# Mutating a helical minibinder against phosphoglycerate mutase

The starting design is a 63-residue minibinder with two helices, and how it sits on its target cannot be predicted with confidence. That target is 2,3-bisphosphoglycerate-dependent phosphoglycerate mutase from Actinomycetes. All structures and binding effects here are computed, not measured.

Target sequence: MTPLVLLRHGESTANAGDVFAGHLDVPLTPAGVLEAHAAAAALAGWCPDAVHASPLVRASGTAEIVGSRLAPGVAVERHAALVERHYGVLQGLRRADARARFGAESVACWRRSPAGVPPGGESLEMLHERLRPYWLEVLMPRLESGRSVLVVAHGNSLRMLLAHVSGLELCDAIAVEIPTAAPLRPEVRLPAR

Starting binder: SSMSEEEEDRALEEIIKAAREIYRELRRNVDKGDEHERRRARRILRLMRAFIREYERRKRARQ

Here is the predicted structure of the unmutated complex.
Amino acid sequence: MTPLVLLRHGESTANAGDVFAGHLDVPLTPAGVLEAHAAAAALAGWCPDAVHASPLVRASGTAEIVGSRLAPGVAVERHAALVERHYGVLQGLRRADARARFGAESVACWRRSPAGVPPGGESLEMLHERLRPYWLEVLMPRLESGRSVLVVAHGNSLRMLLAHVSGLELCDAIAVEIPTAAPLRPEVRLPAR
Amino acid sequence: SSMSEEEEDRALEEIIKAAREIYRELRRNVDKGDEHERRRARRILRLMRAFIREYERRKRARQ
Repeated sequence: MTPLVLLRHGESTANAGDVFAGHLDVPLTPAGVLEAHAAAAALAGWCPDAVHASPLVRASGTAEIVGSRLAPGVAVERHAALVERHYGVLQGLRRADARARFGAESVACWRRSPAGVPPGGESLEMLHERLRPYWLEVLMPRLESGRSVLVVAHGNSLRMLLAHVSGLELCDAIAVEIPTAAPLRPEVRLPAR
Repeated sequence: SSMSEEEEDRALEEIIKAAREIYRELRRNVDKGDEHERRRARRILRLMRAFIREYERRKRARQ
């Protein structure tokens, strides 16, 4: 019995174009829609009690596809805390153009260091902190009660959520590989009873 | 719940048809483009191949 599955949205137009999306509400590509159907097939036979998603359309759209196949009749709950990392000035730029404009070292620092903040955006530490109330007040209580949950969100938001769920150091969580539409079944570390 | 089993089967058949078309197009062009485009093509090809194979396995098992 699987208590929690984390799922990154299928391919978006930003992923296909190698563009920083962040808070930009870009849609799934046709291939991304098919990835969502493939994820549903991979999870066939599992009926989660709840489906949570980021309100950004690439994530909520993936959640609607997967949720309708796994748990018909369970509405997708949108949670703003699950929104992707805000990439500030990088949003809308191709990765190559961002490196040319701001320098490869700056872009790498902003992308990978826990404290690095792209101008006008969020660090990974800031993302981790805004996920804390969602983890403590929404997700953890449902898991403690024995309910199963599907969470559909983004690469960085899932890495930082994983740090809460599995008790990981941020540097370890940042290193986790999260491909589009690949289901992840994390170790859930709940408080002792 | 809102869809009949026959409607769901037809929808899945259309999805698989689309997956086969995307698979053929990407396979024909897998070595074209820059490094990002090639990595994208390989990732999607792998996923579509697995998806189509799983569908065909299940369809055969239902006969």

Each step makes one mutation in the baseline, meaning the best binder so far.

## The middle of helix 2

Q: Does R43N make the binder stick better to the target?

A: No, predicted binding gets worse. Binder Arg43 trades a long, positive side chain for a short, neutral amide. Lost reach or charge may matter, but neither version docks reliably enough to tell. The starting design remains the baseline.

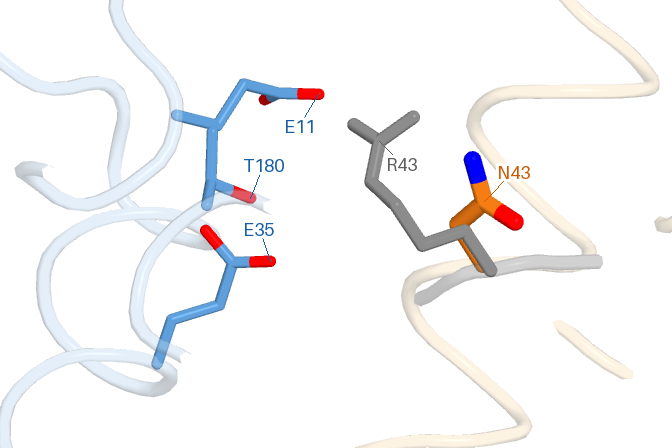
R43N is shown with the old side chain in gray, the new one in orange, and target Glu11, Glu35 and Thr180 in blue. Dashes in these pictures mark polar contacts in a single prediction; the text follows the consensus of the predictions, so the two can differ.

Q: Up, down or flat: how does H36G affect predicted binding?

A: Down. Glycine removes the ring of binder His36 and makes the backbone more flexible, which could loosen helix 2. With both placements uncertain, that is only an inference. His36 stays.

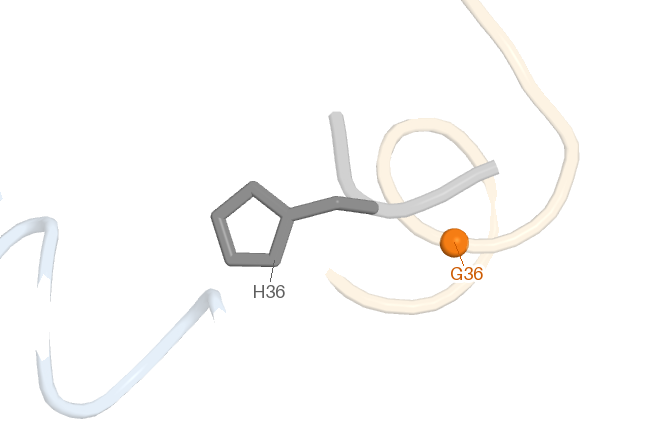
H36G is shown with the old binder laid onto the new pose and no target residue near enough to draw.

Q: Should I worry that R40N might harm binding?

A: Yes, binding is predicted to worsen. Asparagine can form hydrogen bonds, but it cannot form a salt bridge as binder Arg40 could. Neither model identifies a dependable partner on the target, and the mutation is dropped.

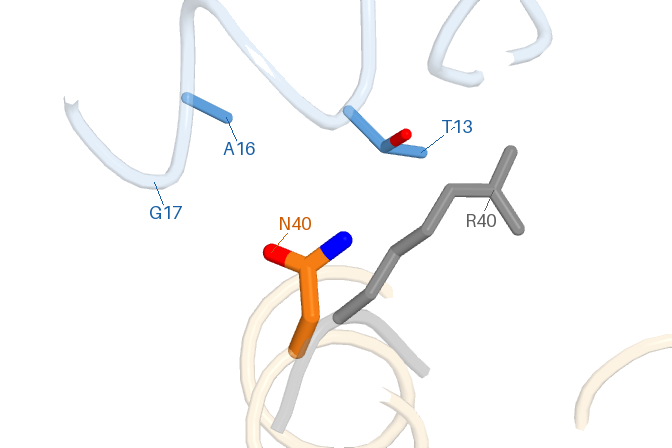
R40N appears with target Thr13, Ala16 and Gly17, with the old binder laid onto the new pose.

Q: Does R43H make this a better binder?

A: No, it is predicted to be a worse one. Histidine, like asparagine, is shorter than binder Arg43 and is usually uncharged. Although the docking stays unresolved, both results suggest that this position benefits from length or positive charge. Arg43 stays.

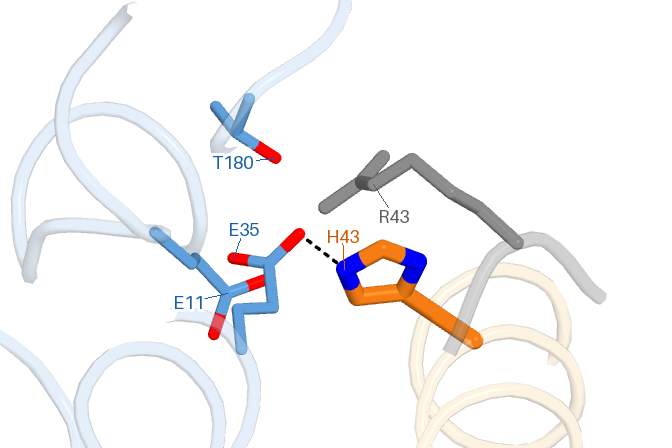
R43H appears with target Glu11, Glu35 and Thr180.

## Along helix 1

Q: Is A19E bad news for binding?

A: Yes, the prediction is bad news. A larger, negative side chain replaces the methyl group of binder Ala19. Glutamate generally suits helices, so its bulk or charge is the likelier problem, though no trustworthy contacts explain the result. Ala19 stays.

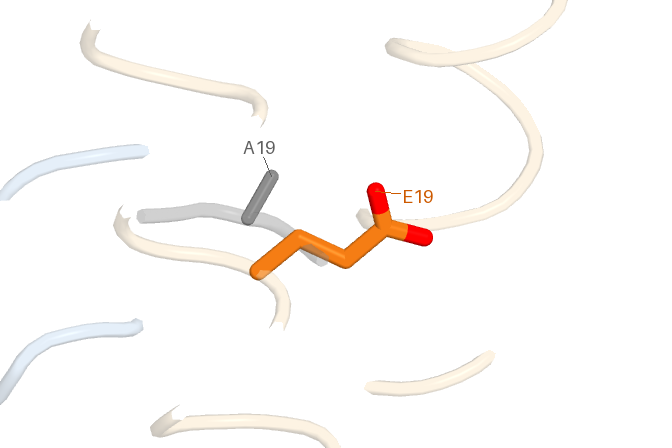
A19E is shown with the old binder laid onto the new pose and no target residue within drawing range.

Q: Relative to the baseline, is the I15N variant a tighter or a looser binder?

A: Looser, as modelled. Binder Ile15 is hydrophobic, whereas asparagine is polar and less comfortable in a helix. The swap may remove a useful packing surface, but neither design has a clear position on the target. Ile15 is retained.

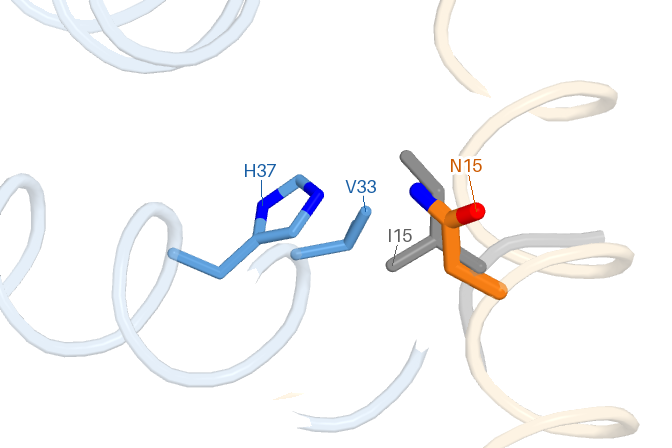
I15N appears with target Val33 and His37, with the old binder overlaid on the new pose.

## The length of helix 2

Q: Does R58E help the binder hold on to the target?

A: No, it weakens predicted binding. The mutation reverses the charge of binder Arg58, toward the C-terminal end of helix 2. It could disturb electrostatics within the binder or with the target, and the uncertain poses cannot distinguish the two. Arg58 stays.

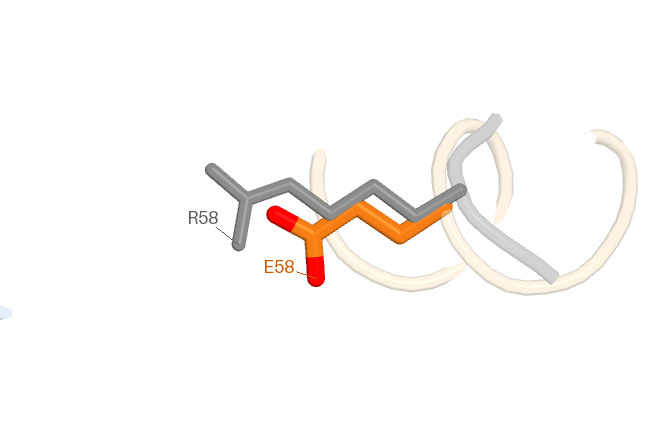
R58E is shown with the old binder overlaid on the new pose and no target residue close enough to include.

Q: Does predicted binding go up, go down or stay flat with R40Q?

A: Down. Glutamine reaches farther than asparagine and suits a helix better, yet it also falls short of binder Arg40. That hints at a role for arginine's charged tip, although no contact can be assigned. The baseline is unchanged.

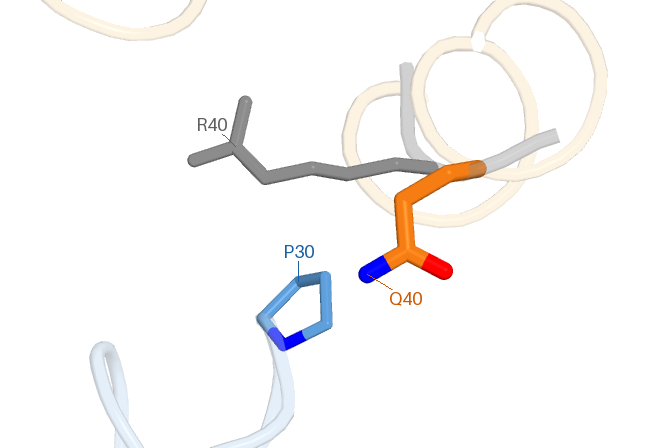
R40Q appears with target Pro30, with the old binder laid onto the new pose.

Q: Is there reason to fear that R40I will hurt binding?

A: Yes, binding is expected to suffer. Isoleucine puts a branched hydrocarbon at binder position 40, and the placement remains doubtful. Hydrophobic bulk, like the neutral amides, seems unable to stand in for Arg40, which stays.

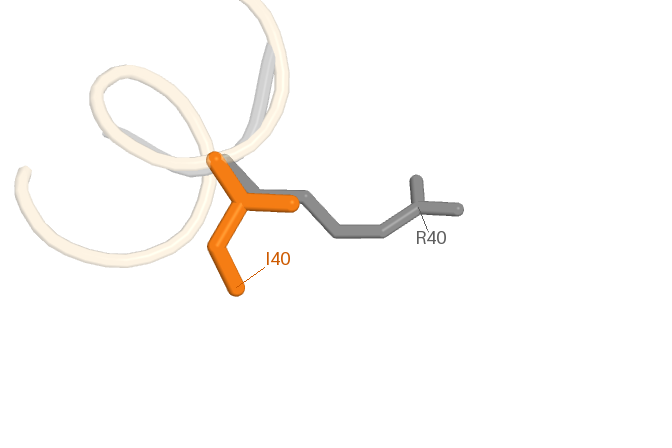
R40I is shown with the old binder laid onto the new pose and no target residue near enough to draw.

Q: Is the design a better binder with I44H?

A: No, it is computed to be worse. Binder Ile44 gives up an aliphatic side chain for a flat, more polar ring. Either shape or polarity could be responsible, since neither structure offers reliable contacts. Ile44 stays.

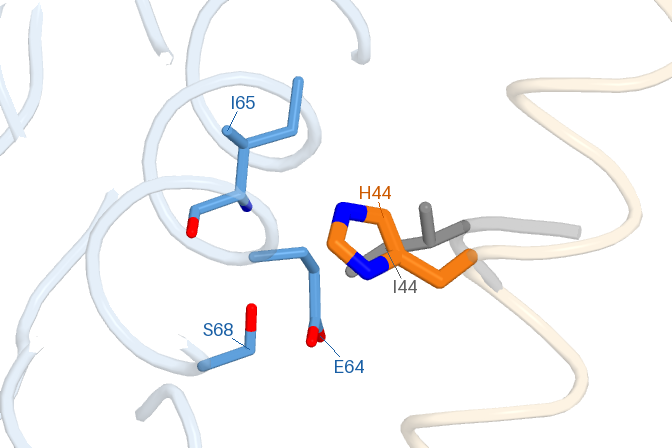
I44H appears with target Glu64, Ile65 and Ser68, with the old binder overlaid on the new pose.

Q: Would I44Q be bad news for the interaction?

A: Yes, predicted binding declines. Glutamine is flexible and favors helices, so ring shape alone cannot account for both losses at binder position 44. A preference for a nonpolar residue fits both, though the docking is still unsettled. The mutation is set aside.

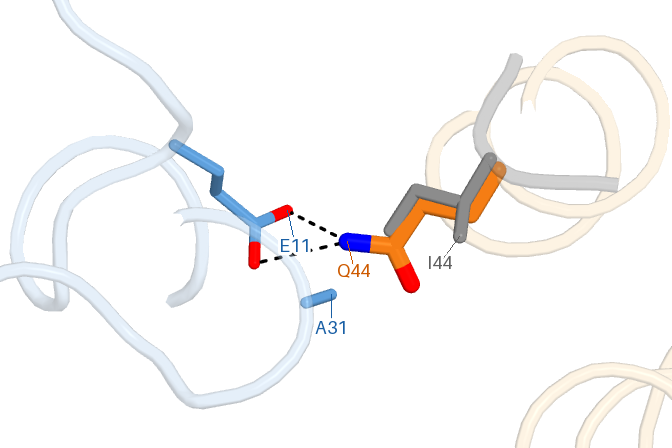
I44Q appears with target Glu11 and Ala31.

Q: Does the L47D variant bind more tightly or more loosely than the baseline?

A: More loosely, by prediction. Aspartate is shorter than binder Leu47, negatively charged, costly to bury and a poor helix former. Without a dependable pose for either design, these effects cannot be separated. The baseline stands.

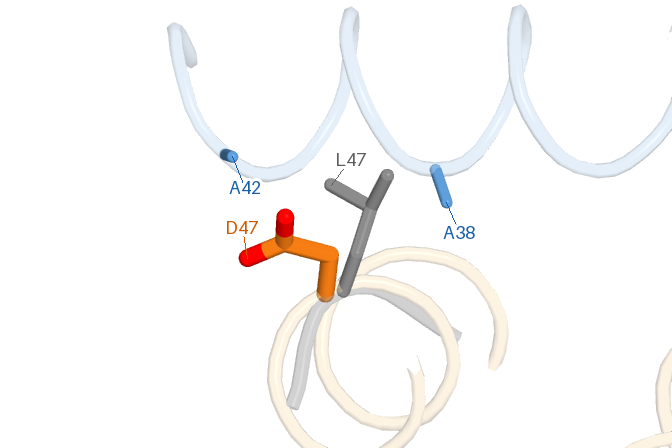
L47D appears with target Ala38 and Ala42, with the old binder laid onto the new pose.

Q: Does H36N improve the binder's grip?

A: No, modelled binding is weaker. Asparagine keeps some of the hydrogen-bonding ability of binder His36 but, like glycine, lacks its ring and tends to destabilize helices. The contacts are too uncertain to confirm either cause. The baseline is still the starting design.

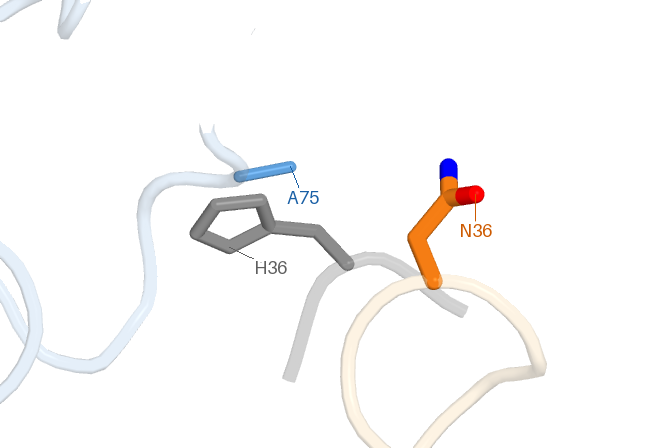
H36N appears with target Ala75, with the old binder overlaid on the new pose.

## Around target residues 31 to 38

Q: Up, down or flat: what does I22L do to predicted binding?

A: Up, by a large margin. With Ile22 in helix 1, the binder has no reliable placement. With Leu22 it takes a defined position, and the new side chain rests against Ala31 and Leu34 on a target helix.

Isoleucine and leucine are equal in size and both hydrophobic, but leucine branches one carbon farther from the backbone. That shape plausibly fits this nonpolar patch better, and it may also steady the binder's own helix. I22L joins the baseline.

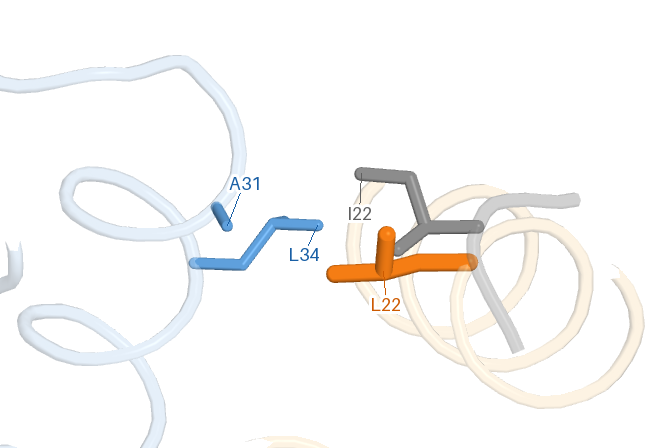
I22L appears with target Ala31 and Leu34.

Q: Should I be worried about adding L47A?

A: No, it is predicted to enhance binding greatly. In the baseline, binder Leu47 on helix 2 lies against target Glu35 and Ala38, whereas Ala47 only grazes them.

Reduced contact does not itself explain a gain. One possibility is that leucine acts as a spacer, and alanine lets the surrounding surfaces settle together. Aspartate is also smaller than leucine, but L47D, tested before I22L, adds a negative charge that target Glu35 could repel. L47A is carried forward with I22L.

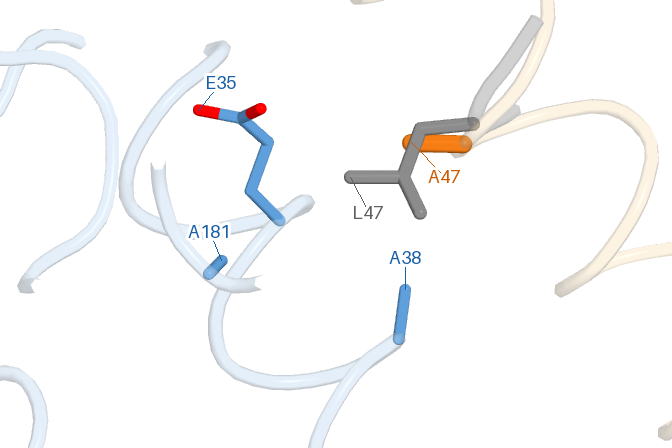
L47A appears with target Glu35, Ala38 and Ala181.

## Around target Glu11 and Ala16

Q: Does R40S turn this baseline into a better binder?

A: No, the predicted result is a far worse one. Binder Arg40 now lies against target Glu11 and Ala16, forming a salt bridge with Glu11, a loop residue. Serine is neutral and probably too short to span that gap. With it, the whole binder loses its well-defined placement, so Arg40 stays.

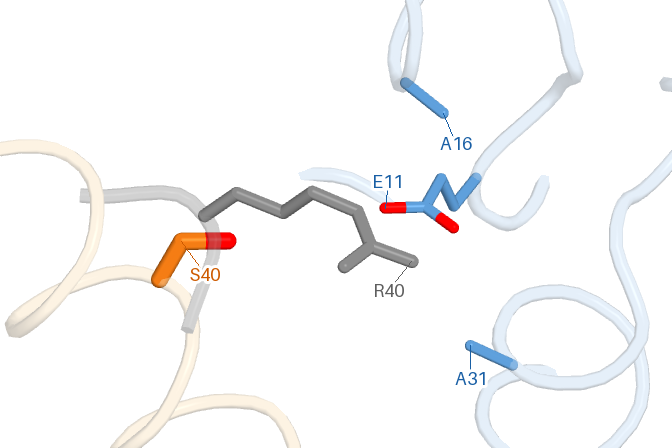
R40S appears with target Glu11, Ala16 and Ala31.

Q: Is R40H bad news for binding?

A: Yes, very bad news in the prediction. Histidine is bulkier than serine, but it lacks the reach and dependable charge with which binder Arg40 meets target Glu11, and the docking again becomes uncertain. A need for a long, positive side chain would fit every replacement tried here. The baseline keeps Arg40.

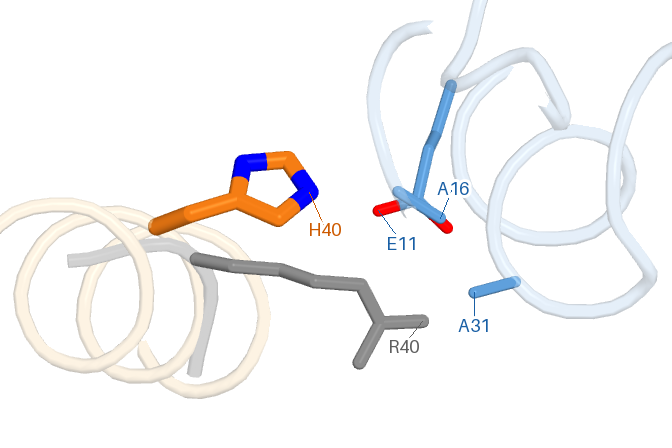
R40H appears with target Glu11, Ala16 and Ala31, with the variant laid onto the earlier design's pose.

## The whole interface

The best design overall carries I22L and L47A. It is predicted to bind far better than the start, and its interface is modelled with confidence.

Final binder: SSMSEEEEDRALEEIIKAARELYRELRRNVDKGDEHERRRARRILRAMRAFIREYERRKRARQ

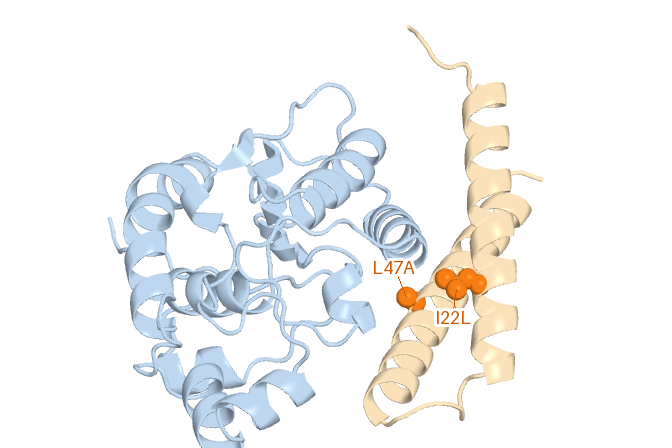
The final complex shows the target in pale blue, the binder in pale orange, and the side chains changed by I22L and L47A as orange spheres.

The predictions favor a nonpolar binder face against the target's helical stretch from Ala31 to Ala41. From binder helix 1, Ile15 meets target His37, Ala18 meets target Leu34, and Leu22 covers target Ala31 and Leu34. From helix 2, Ile44 touches target Ala31, Met48 lies along target Leu34 and Glu35, and Phe51 rests on target His37, Ala38 and Ala41. Binder Ala18, Met48 and Phe51 are never mutated, so their roles rest on the modelled structure alone.

Beside that face, the predictions favor long, positive side chains opposite the target's glutamates. Binder Arg40 pairs with target Glu11, while binder Arg43 forms salt bridges with target Glu11 and Glu35 and a hydrogen bond to target Thr180. Binder His36 hydrogen-bonds to the backbone of target Asn15 and Ala16 and leans on target Asp18. These contacts may explain the earlier losses at the same positions, although those variants have no dependable structures.

For this target, then, the predictions favor a binder with leucine at 22, a small nonpolar residue at 47, hydrophobic residues at 15 and 44, histidine at 36, and arginines at 40 and 43. They disfavor shorter, neutral replacements for those arginines, polar residues at 15 and 44, glycine or asparagine at 36, and the acidic residues tried at 19, 47 and 58.